The target is the Activator of Hsp90 ATPase homologue 1/2-like C-terminal domain-containing protein from Eubacteriales.

Target sequence: MKTCVVTATYGCAPNKVWLYMTNPTLNSWNPTVASAEVDLEGMHIVEKNKDGTTTDIHFDKLDKPRRISCTFTRGKIRGAFTAILLGSADSTSLECTLDVEGLGLFAKPQKKLEEYLETLRKVLGD

Starting nanobody, numbered sequentially like the target: QVQLQESGGGLVQAGGSLRLSCAASGSDISDYPVGWYRQAPGKQREFVAISFGEVLEYAGSVKGRFTISRDNAKNTVYLQMNSLEPEDTAVYYCNVLIEIRLYWGQGTQVTVSA

Here is the predicted structure of the unmutated complex.
């Protein structure tokens, strides 16, 4: 198990950050995802990735726009993700915690989380 | 539970305008993301606009021509569509995201003639 904590600040309201992080209809910003489907009878999303893998995401706590909590699997990789959002109309402080298992010996999960947050910054127009 | 009913579609000439309404019943939608989507024949449903509190986001193809707005007293979300083009022809749907569950309306047809 590897645990990563990364923070970021964005120049927009928490509602916008939360919306882009949670709404599958807006996920085209994520370059690793080709498409996503929402299970209307459950709290889960299936992402089809461009490399042919799928990621199953189950949300277990939503406290919009303040908190996102989910678990995920992709092949043998599994983990949990928590995001806490605090801010005002013009700014958001985001803290992400990622717990992950099943990674290869040379995997760098903190760097990948940092890249995710930087990609999100570009989409938010920051 | 929540039910959404779109209205305001119809036939309009290119360059014209329409205002779509998405009326909600069964739940108050004021504090939830509400979006507009469209599906042309033979194509996948695509994002048009979304409102969540003070946040308004638009697809690039409609930015500057379409405006999403809300009347919370009527539990209704609007899509004002100006400068319509034949490429805007589609069935337009609204949805609301409540506790990560998506609820969709039945759709309203918009047809833009040349």
């Amino acid at each position: 198990m590897k645990t990563c904590v990364v923070t970021a600040t964005y120049g927009c309201a928490p509602n916008k950050v939360w919306l882009y992080m949670t709404n599958p209809t807006l996920n085209s910003w994520n370059p690793t995802v080709a498409s996503a489907e929402v299970d209307l009878e459950g709290m889960h999303i299936v992402e089809k990735n461009k490399d042919g893998t799928t990621t199953d995401i189950h949300f277990d706590k939503l406290d919009k726009p303040r908190r996102i909590s989910c678990t995920f699997t992709r092949g043998k990789i599994r983990g949990a993700f928590t995001a806490i959002l605090l801010g005002s109309a013009d700014s958001t402080s985001l803290e992400c915690t990622l717990d992950v298992e099943g990674l290869g010996l040379f995997a760098k999960p903190q760097k990948k989380l940092e890249e995710y947050l930087e990609t999100l910054r570009k989409v938010l127009g920051d | 539970q929540v039910q959404l009913q779109e209205s305001g579609g119809g036939l309009v000439q290119a360059g014209g305008s329409l205002r779509l309404s998405c009326a909600a019943s069964g739940s108050d939608i004021s504090d939830y993301p509400v979006g507009w989507y469209r599906q042309a024949p033979g194509k996948q449903r695509e994002f048009v606009a979304i409102s969540f509190g003070e946040v308004l986001e638009y697809a690039g193809s409609v930015k500057g021509r379409f405006t999403i707005s809300r009347d919370n007293a009527k539990n209704t979300v609007y899509l004002q569509m100006n400068s319509l083009e034949p490429e805007d022809t589609a069935v337009y749907y609204c949805n609301v995201l409540i506790e990560i569950r998506l609820y969709w309306g039945q759709g309203t047809q918009v047809t833009v003639s040349a």

All structures and effects described here came from computation, and none was confirmed by experiment.

The first mutant combined E57Q in the nanobody's CDR2 with L97F in CDR3, and was predicted to be very harmful. In the starting design, which served as the reference, Glu57 lay against a target helix, forming a salt bridge with Lys16 and a hydrogen bond to Tyr20. The binder's Leu97 only grazed target Asn23. The mutant could not be placed on the target with confidence, and either mutation might have been responsible.

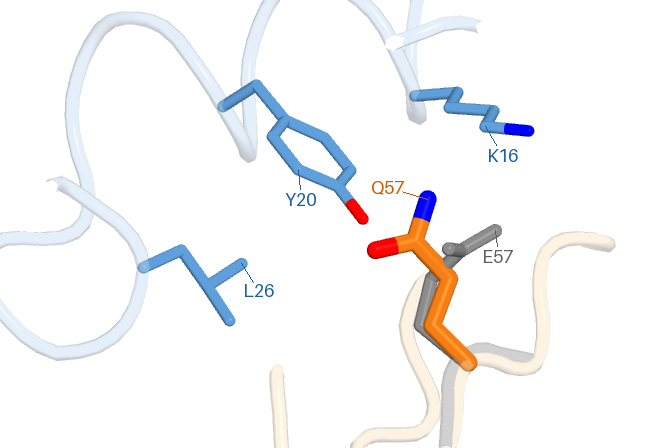
E57Q laid onto the reference pose near target Lys16, Tyr20 and Leu26, with the old side chain gray, the new one orange and target residues blue. Dashes in these pictures mark polar contacts in a single prediction; the text goes by what most predictions agree on, which may be fewer bonds.

E57Q alone was also computed to be strongly unfavorable, again leaving no reliable pose. Glutamine is about the size of glutamate and can still form hydrogen bonds, but it has no charge. The salt bridge to target Lys16 therefore appeared to be an anchor of the interface.

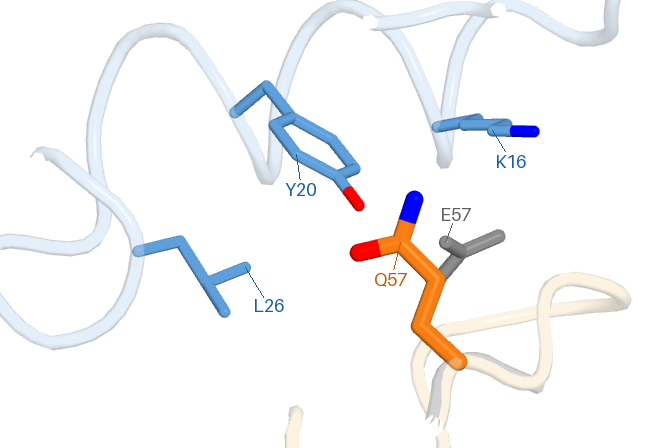
The single mutation E57Q, overlaid on the reference pose beside target Lys16, Tyr20 and Leu26.

Combining D31V in CDR1 with G53S and E54R in CDR2 was predicted to do great harm. The original residues were all peripheral: Asp31 brushed target Lys64, Gly53 brushed Asn15, and Glu54 brushed Ala13 and Asn15. Such faint contacts did not explain why the mutant lacked a convincing pose, though exchanging two acids for a valine and an arginine may have suited this lysine-bearing surface poorly.

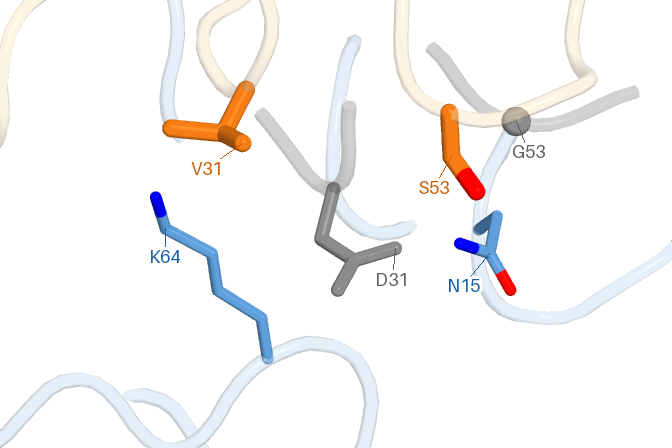
G53S and D31V with target Asn15 and Lys64.

P33L in CDR1, paired with R101G in CDR3, was computed to be highly unfavorable. Pro33 had rested on target Leu19, and Arg101 had hydrogen-bonded to the backbone of target Leu40. No dependable complex emerged. Removing a proline and introducing a glycine both free the backbone, so looser loops were a possible cause.

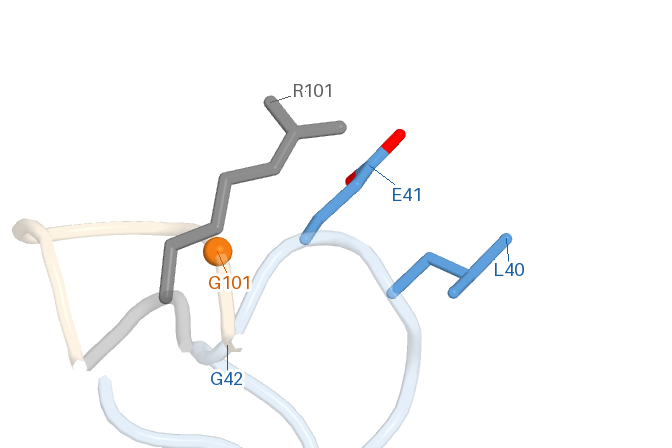
R101G near target Leu40, Glu41 and Gly42.

The single CDR2 mutation G53Y was predicted to be helpful. Whereas glycine had scarcely reached target Asn15, tyrosine packed against it. The ring probably added contact surface at the edge of the helix, where its hydroxyl would suit polar surroundings. This mutant became the reference.

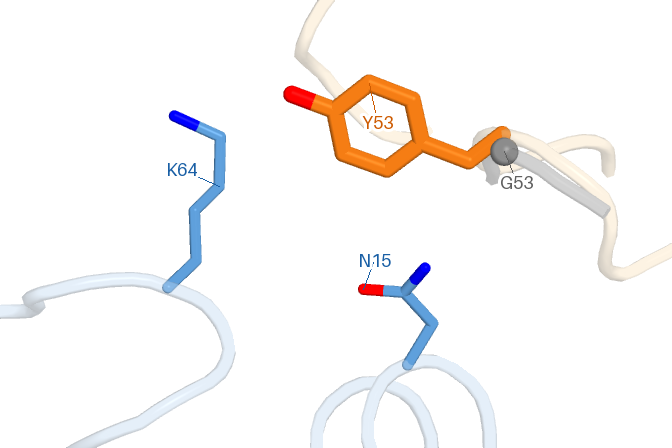
G53Y beside target Asn15 and Lys64.

A large unfavorable effect was computed for D31L, E57P and I100T together, and the pose became uncertain. Asp31 had made little contact, but proline removed Glu57's bonds to target Lys16 and Tyr20. In CDR3, Ile100 had sat among target Met43, Ile45, Phe59 and Leu62, a hydrophobic patch likely to suit the smaller, polar threonine less well. Losing the charge at position 57 could have been enough by itself.

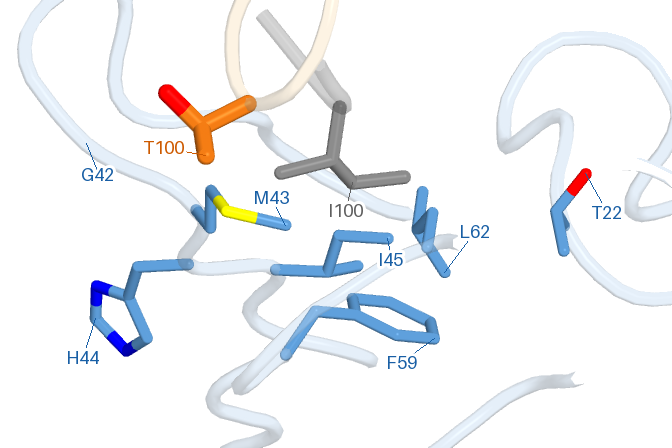
I100T overlaid on the reference pose, among target residues including Met43, Ile45, Phe59 and Leu62.

The mutant carrying D31M, I50V and L102E was predicted to be harmful. Met31 gained a backbone hydrogen bond to target Lys64, and Val50 in CDR2 still touched target Leu19, as isoleucine had. In CDR3, Leu102 had packed on target Thr25 and Val38; glutamate kept the Thr25 contact and added a hydrogen bond there, but lost Val38. The new bonds may not have repaid the loss of hydrophobic bulk, although no one mutation could be blamed.

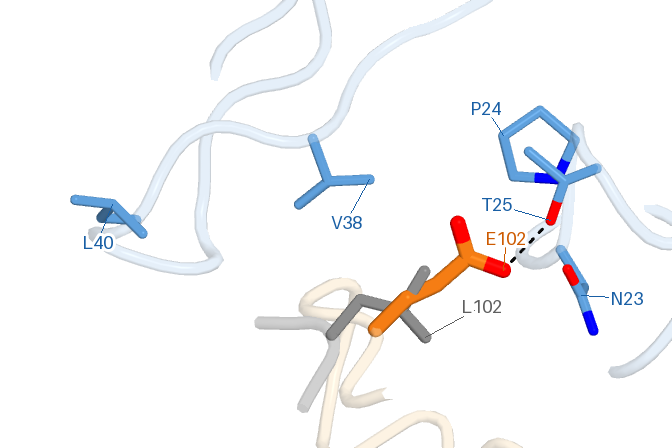
L102E near target Pro24, Thr25 and Val38.

F52W with I100K was computed to be very unfavorable. Phe52 in CDR2 had lain against target Asn15, Trp18, Leu19 and Lys64, and tryptophan kept these partners while reaching Pro65. Lys100 retained target Met43 and hydrogen-bonded to the backbone of Asp60, but left Ile45, Phe59 and Leu62. The binder's Tyr32 and Arg101 also lost their packing on target Lys64 and Glu41, respectively. A charge displaced from the hydrophobic patch seemed the likelier cause, though the larger ring might have contributed.

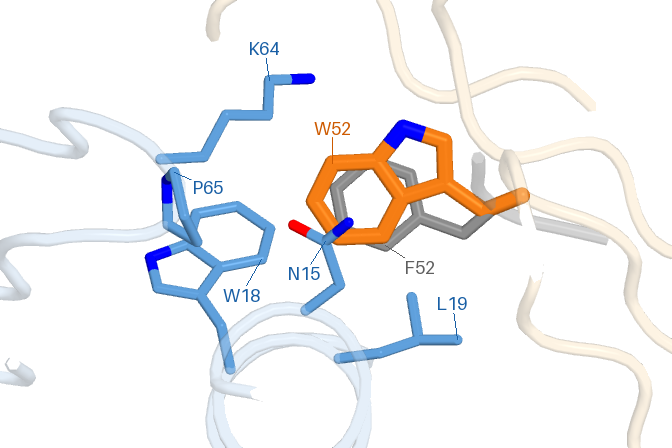
F52W with target Asn15, Trp18, Leu19, Lys64 and Pro65.

R101S and L102I together were predicted to be harmless, with no advantage over the reference, which was kept. There, Arg101 packed on target Leu40 and Glu41 and hydrogen-bonded to the Glu41 backbone; serine kept only the Leu40 contact. Ile102 stayed on target Thr25 and traded Val38 for Pro24, while Ile100 picked up target His44. This part of CDR3 seemed able to rearrange at little cost.

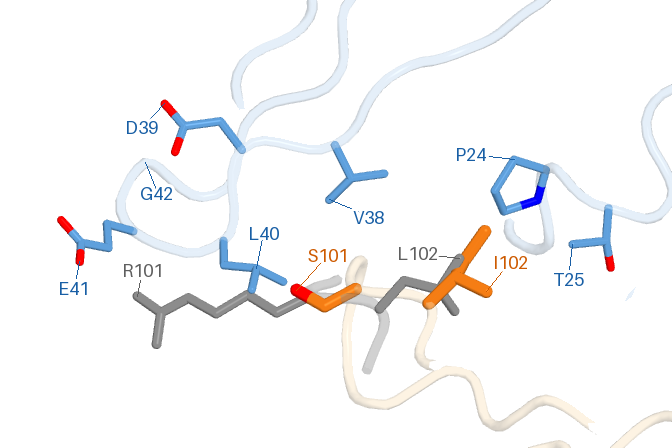
R101S and L102I near target Pro24, Thr25, Val38, Leu40 and Glu41.

The pair F52Y and R101H was computed to be neutral and was not carried forward. Tyr52 held target Asn15, Trp18 and Leu19 but lost Lys64, and His101 kept Leu40 but lost Glu41. The binder's Ile100 gained target Val38 and His44 as Leu102 left Val38. Preserving a six-membered aromatic ring at position 52 apparently preserved the important packing on the helix.

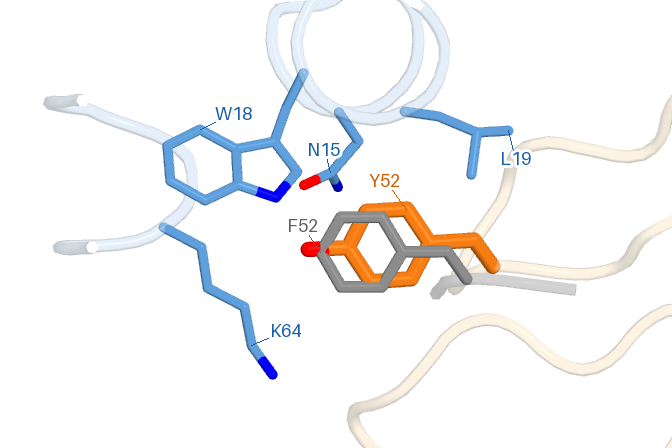
F52Y against target Asn15, Trp18, Leu19 and Lys64.

Y32P, F52I and Y103R, one in each CDR, were predicted to be severely harmful, and gave no credible pose. The mutations removed the Tyr32 ring from target Lys64 and the Phe52 ring from the target helix; Tyr103 had made no consistent contact. Branched isoleucine may have replaced the flat ring poorly, but proline could equally have distorted CDR1.

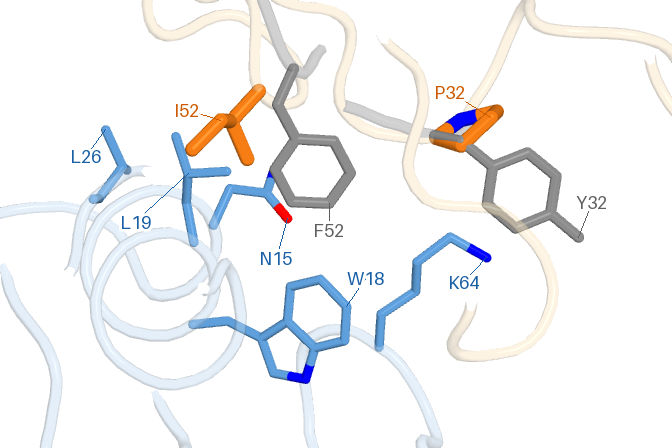
F52I and Y32P overlaid on the reference pose near target Asn15, Trp18, Leu19 and Lys64.

For P33Y with E57L, the computed effect was strongly unfavorable, with no trustworthy placement of the binder. Leucine could form neither the salt bridge to target Lys16 nor the hydrogen bond to Tyr20. Tyrosine might also have been too bulky where Pro33 had met target Leu19, but the loss of Glu57 obscured its effect.

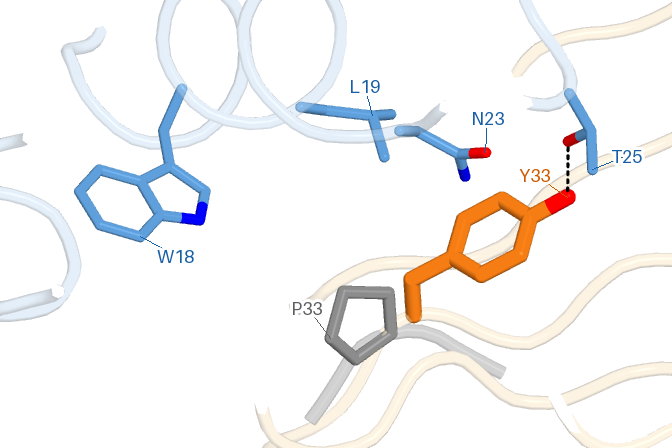
P33Y near target Trp18, Leu19, Asn23 and Thr25.

The combination of P33L, V55Q and E99D was predicted to be very harmful. Besides losing Pro33's fit against target Leu19, it put a longer, polar side chain where Val55 of CDR2 had packed on target Asn15 and Lys16. Glu99 in CDR3 had only skimmed target Met43. Every Pro33 replacement had now left the pose unresolved, though always alongside other mutations.

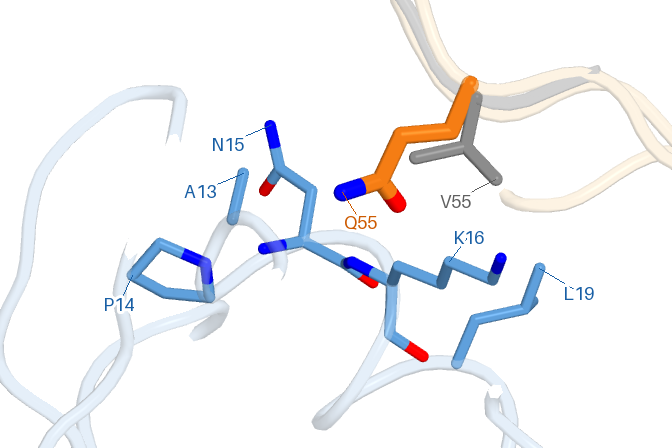
V55Q overlaid on the reference pose beside target Asn15, Lys16 and Leu19.

On its own, R101L was predicted to be harmless, and the reference stood. Leucine gave up the contacts with target Glu41, including the hydrogen bond, and packed on Val38 and Leu40. Ile100 again gained target Val38 and His44, and Leu102 lost Val38. As with serine and histidine, the Leu40 contact survived, suggesting that arginine's charge was dispensable.

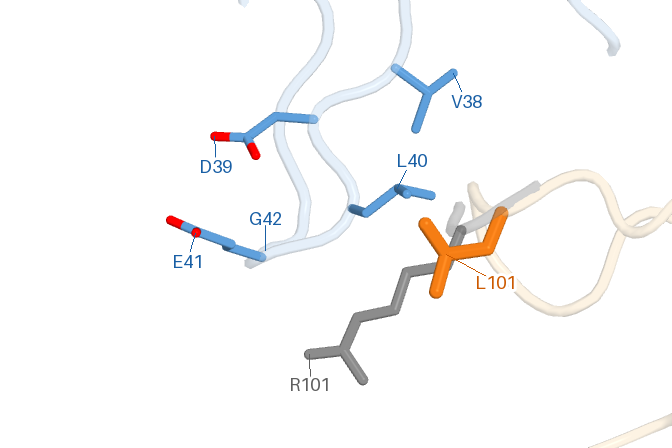
R101L near target Val38, Leu40 and Glu41.

F52R, also a single mutation, was computed to be highly unfavorable and yielded no reliable pose. It put a flexible, positively charged side chain where phenylalanine had covered target Trp18 and Leu19, close to Lys64. Lost aromatic packing and charge repulsion were both plausible causes, consistent with the tolerance of tyrosine here.

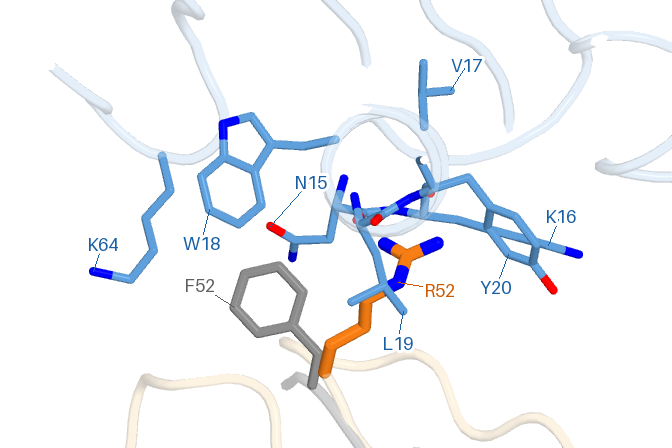
F52R overlaid on the reference pose, with target residues including Asn15, Trp18, Leu19 and Lys64.

Together, L97T and L102W were computed to make essentially no difference, and neither was retained. Leu97 had packed on target Asn23 and Pro24 in the reference, whereas threonine made no lasting contact. Trp102 kept target Thr25 and Val38 and extended to Pro24. The larger side chain may have compensated for the smaller, or both effects may have been minor.

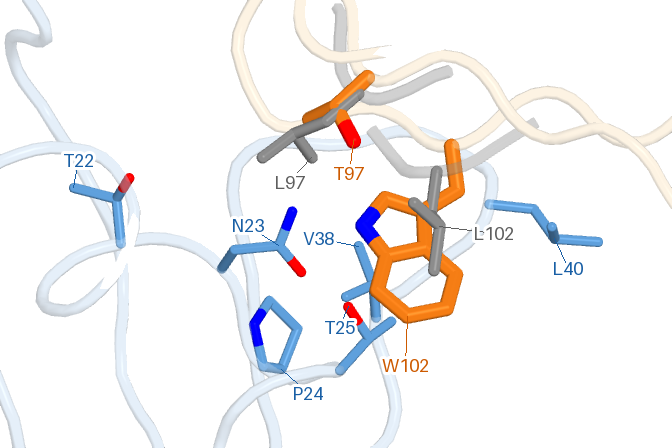
L102W and L97T near target Asn23, Pro24, Thr25 and Val38.

Y32D with E99G was computed to be favorable and became the new reference. Tyr32 had merely packed on target Lys64, but aspartate formed a salt bridge with it. Gly99 lightly touched target Leu62, in place of glutamate's faint contact with Met43. Elsewhere, Ile50 gained target Leu26, Ile100 took over Val38 from Leu102, and Arg101 lost its packing on Glu41 while hydrogen-bonding to the Val38 backbone. The salt bridge was a likely source of the gain, but this pair could not establish that.

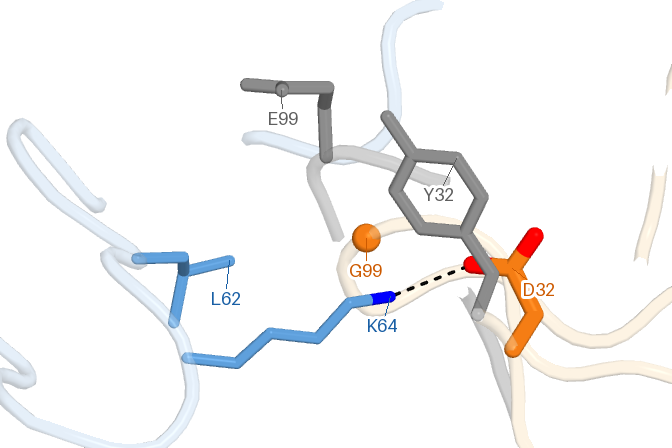
Y32D and E99G with target Leu62 and Lys64.

The reversion D32Y, with Gly99 left in place, was predicted to be harmful. The salt bridge to target Lys64 gave way to simple packing, and Arg101 lost its hydrogen bond to the target's Val38 backbone. This isolated the value of Asp32, which was kept, and suggested that the lysine was better met by an opposite charge than by a ring.

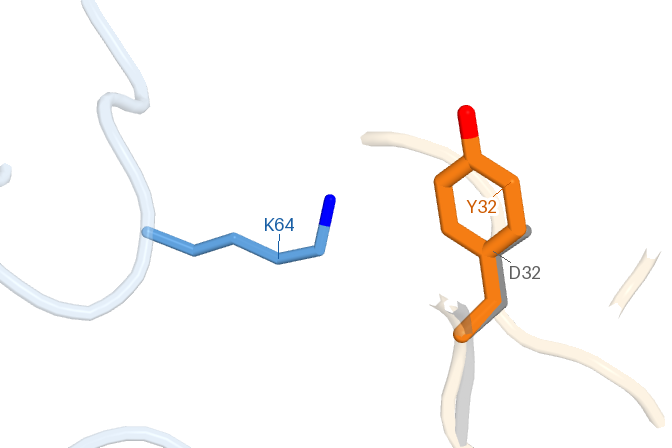
D32Y beside target Lys64.

A mutant combining I29T in CDR1 with L97F and G99E in CDR3 was predicted to be helpful. Position 29 made no steady contact before or after. Phe97 kept leucine's contacts with target Asn23 and Pro24 and reached Trp18 and Thr22 on the helix. The restored Glu99 packed on target Met43 and formed a backbone-to-backbone hydrogen bond with it. Arg101 shifted its hydrogen bond from the Val38 backbone to that of Leu40, Leu102 regained Val38, and Ile100 left Val38 and Gly42. Broader aromatic packing and a better-seated CDR3 may both have contributed. All three mutations were kept, and the presence of L97F suggested that E57Q had been the problem in the first mutant.

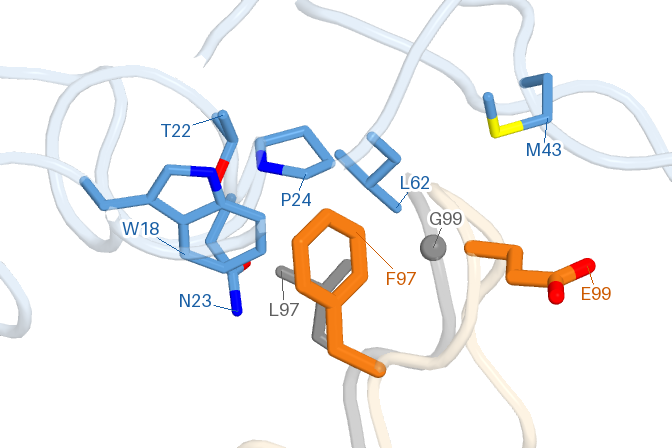
L97F and G99E with target Trp18, Thr22, Asn23, Pro24, Met43 and Leu62.

This mutant was the best design overall. It differed from the start by I29T, Y32D, G53Y and L97F, had a confidently modelled interface, and was computed to be far more favorable.

Final sequence: QVQLQESGGGLVQAGGSLRLSCAASGSDTSDDPVGWYRQAPGKQREFVAISFYEVLEYAGSVKGRFTISRDNAKNTVYLQMNSLEPEDTAVYYCNVFIEIRLYWGQGTQVTVSA

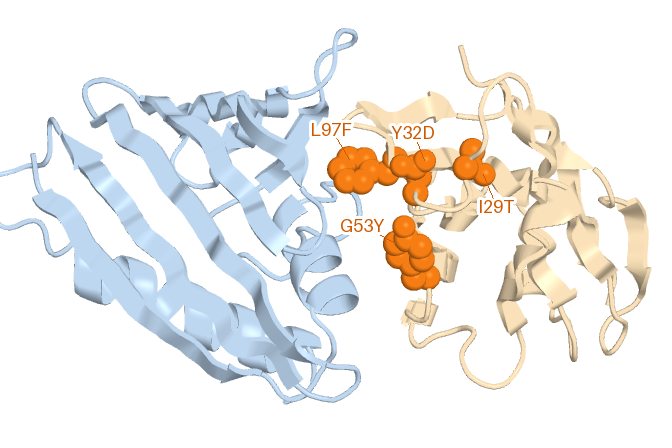
The final complex, with the target pale blue, the binder pale orange and side chains that differ from the start shown as orange spheres.

Overall, the predictions favored a binder that met two target lysines with acids: Glu57 against Lys16 and neighboring Tyr20, and Asp32 against Lys64. They favored aromatic rings along the target helix, with phenylalanine or tyrosine at binder position 52 over Trp18 and Leu19, and Tyr53 on Asn15. Phe97 near target Trp18 and Pro24 also belonged to the best design, though its benefit was never isolated. Hydrophobic Ile100 suited the target's Met43, Ile45, Phe59 and Leu62 patch, and Pro33 on Leu19 seemed worth preserving, both on evidence from combined mutations. Binder position 101 accepted varied side chains, and position 102 accepted other hydrophobic ones. The changes to avoid were, most clearly, removing the charge at 57 or placing arginine at 52 and, more tentatively, putting a polar residue at 100 or an acid at 102.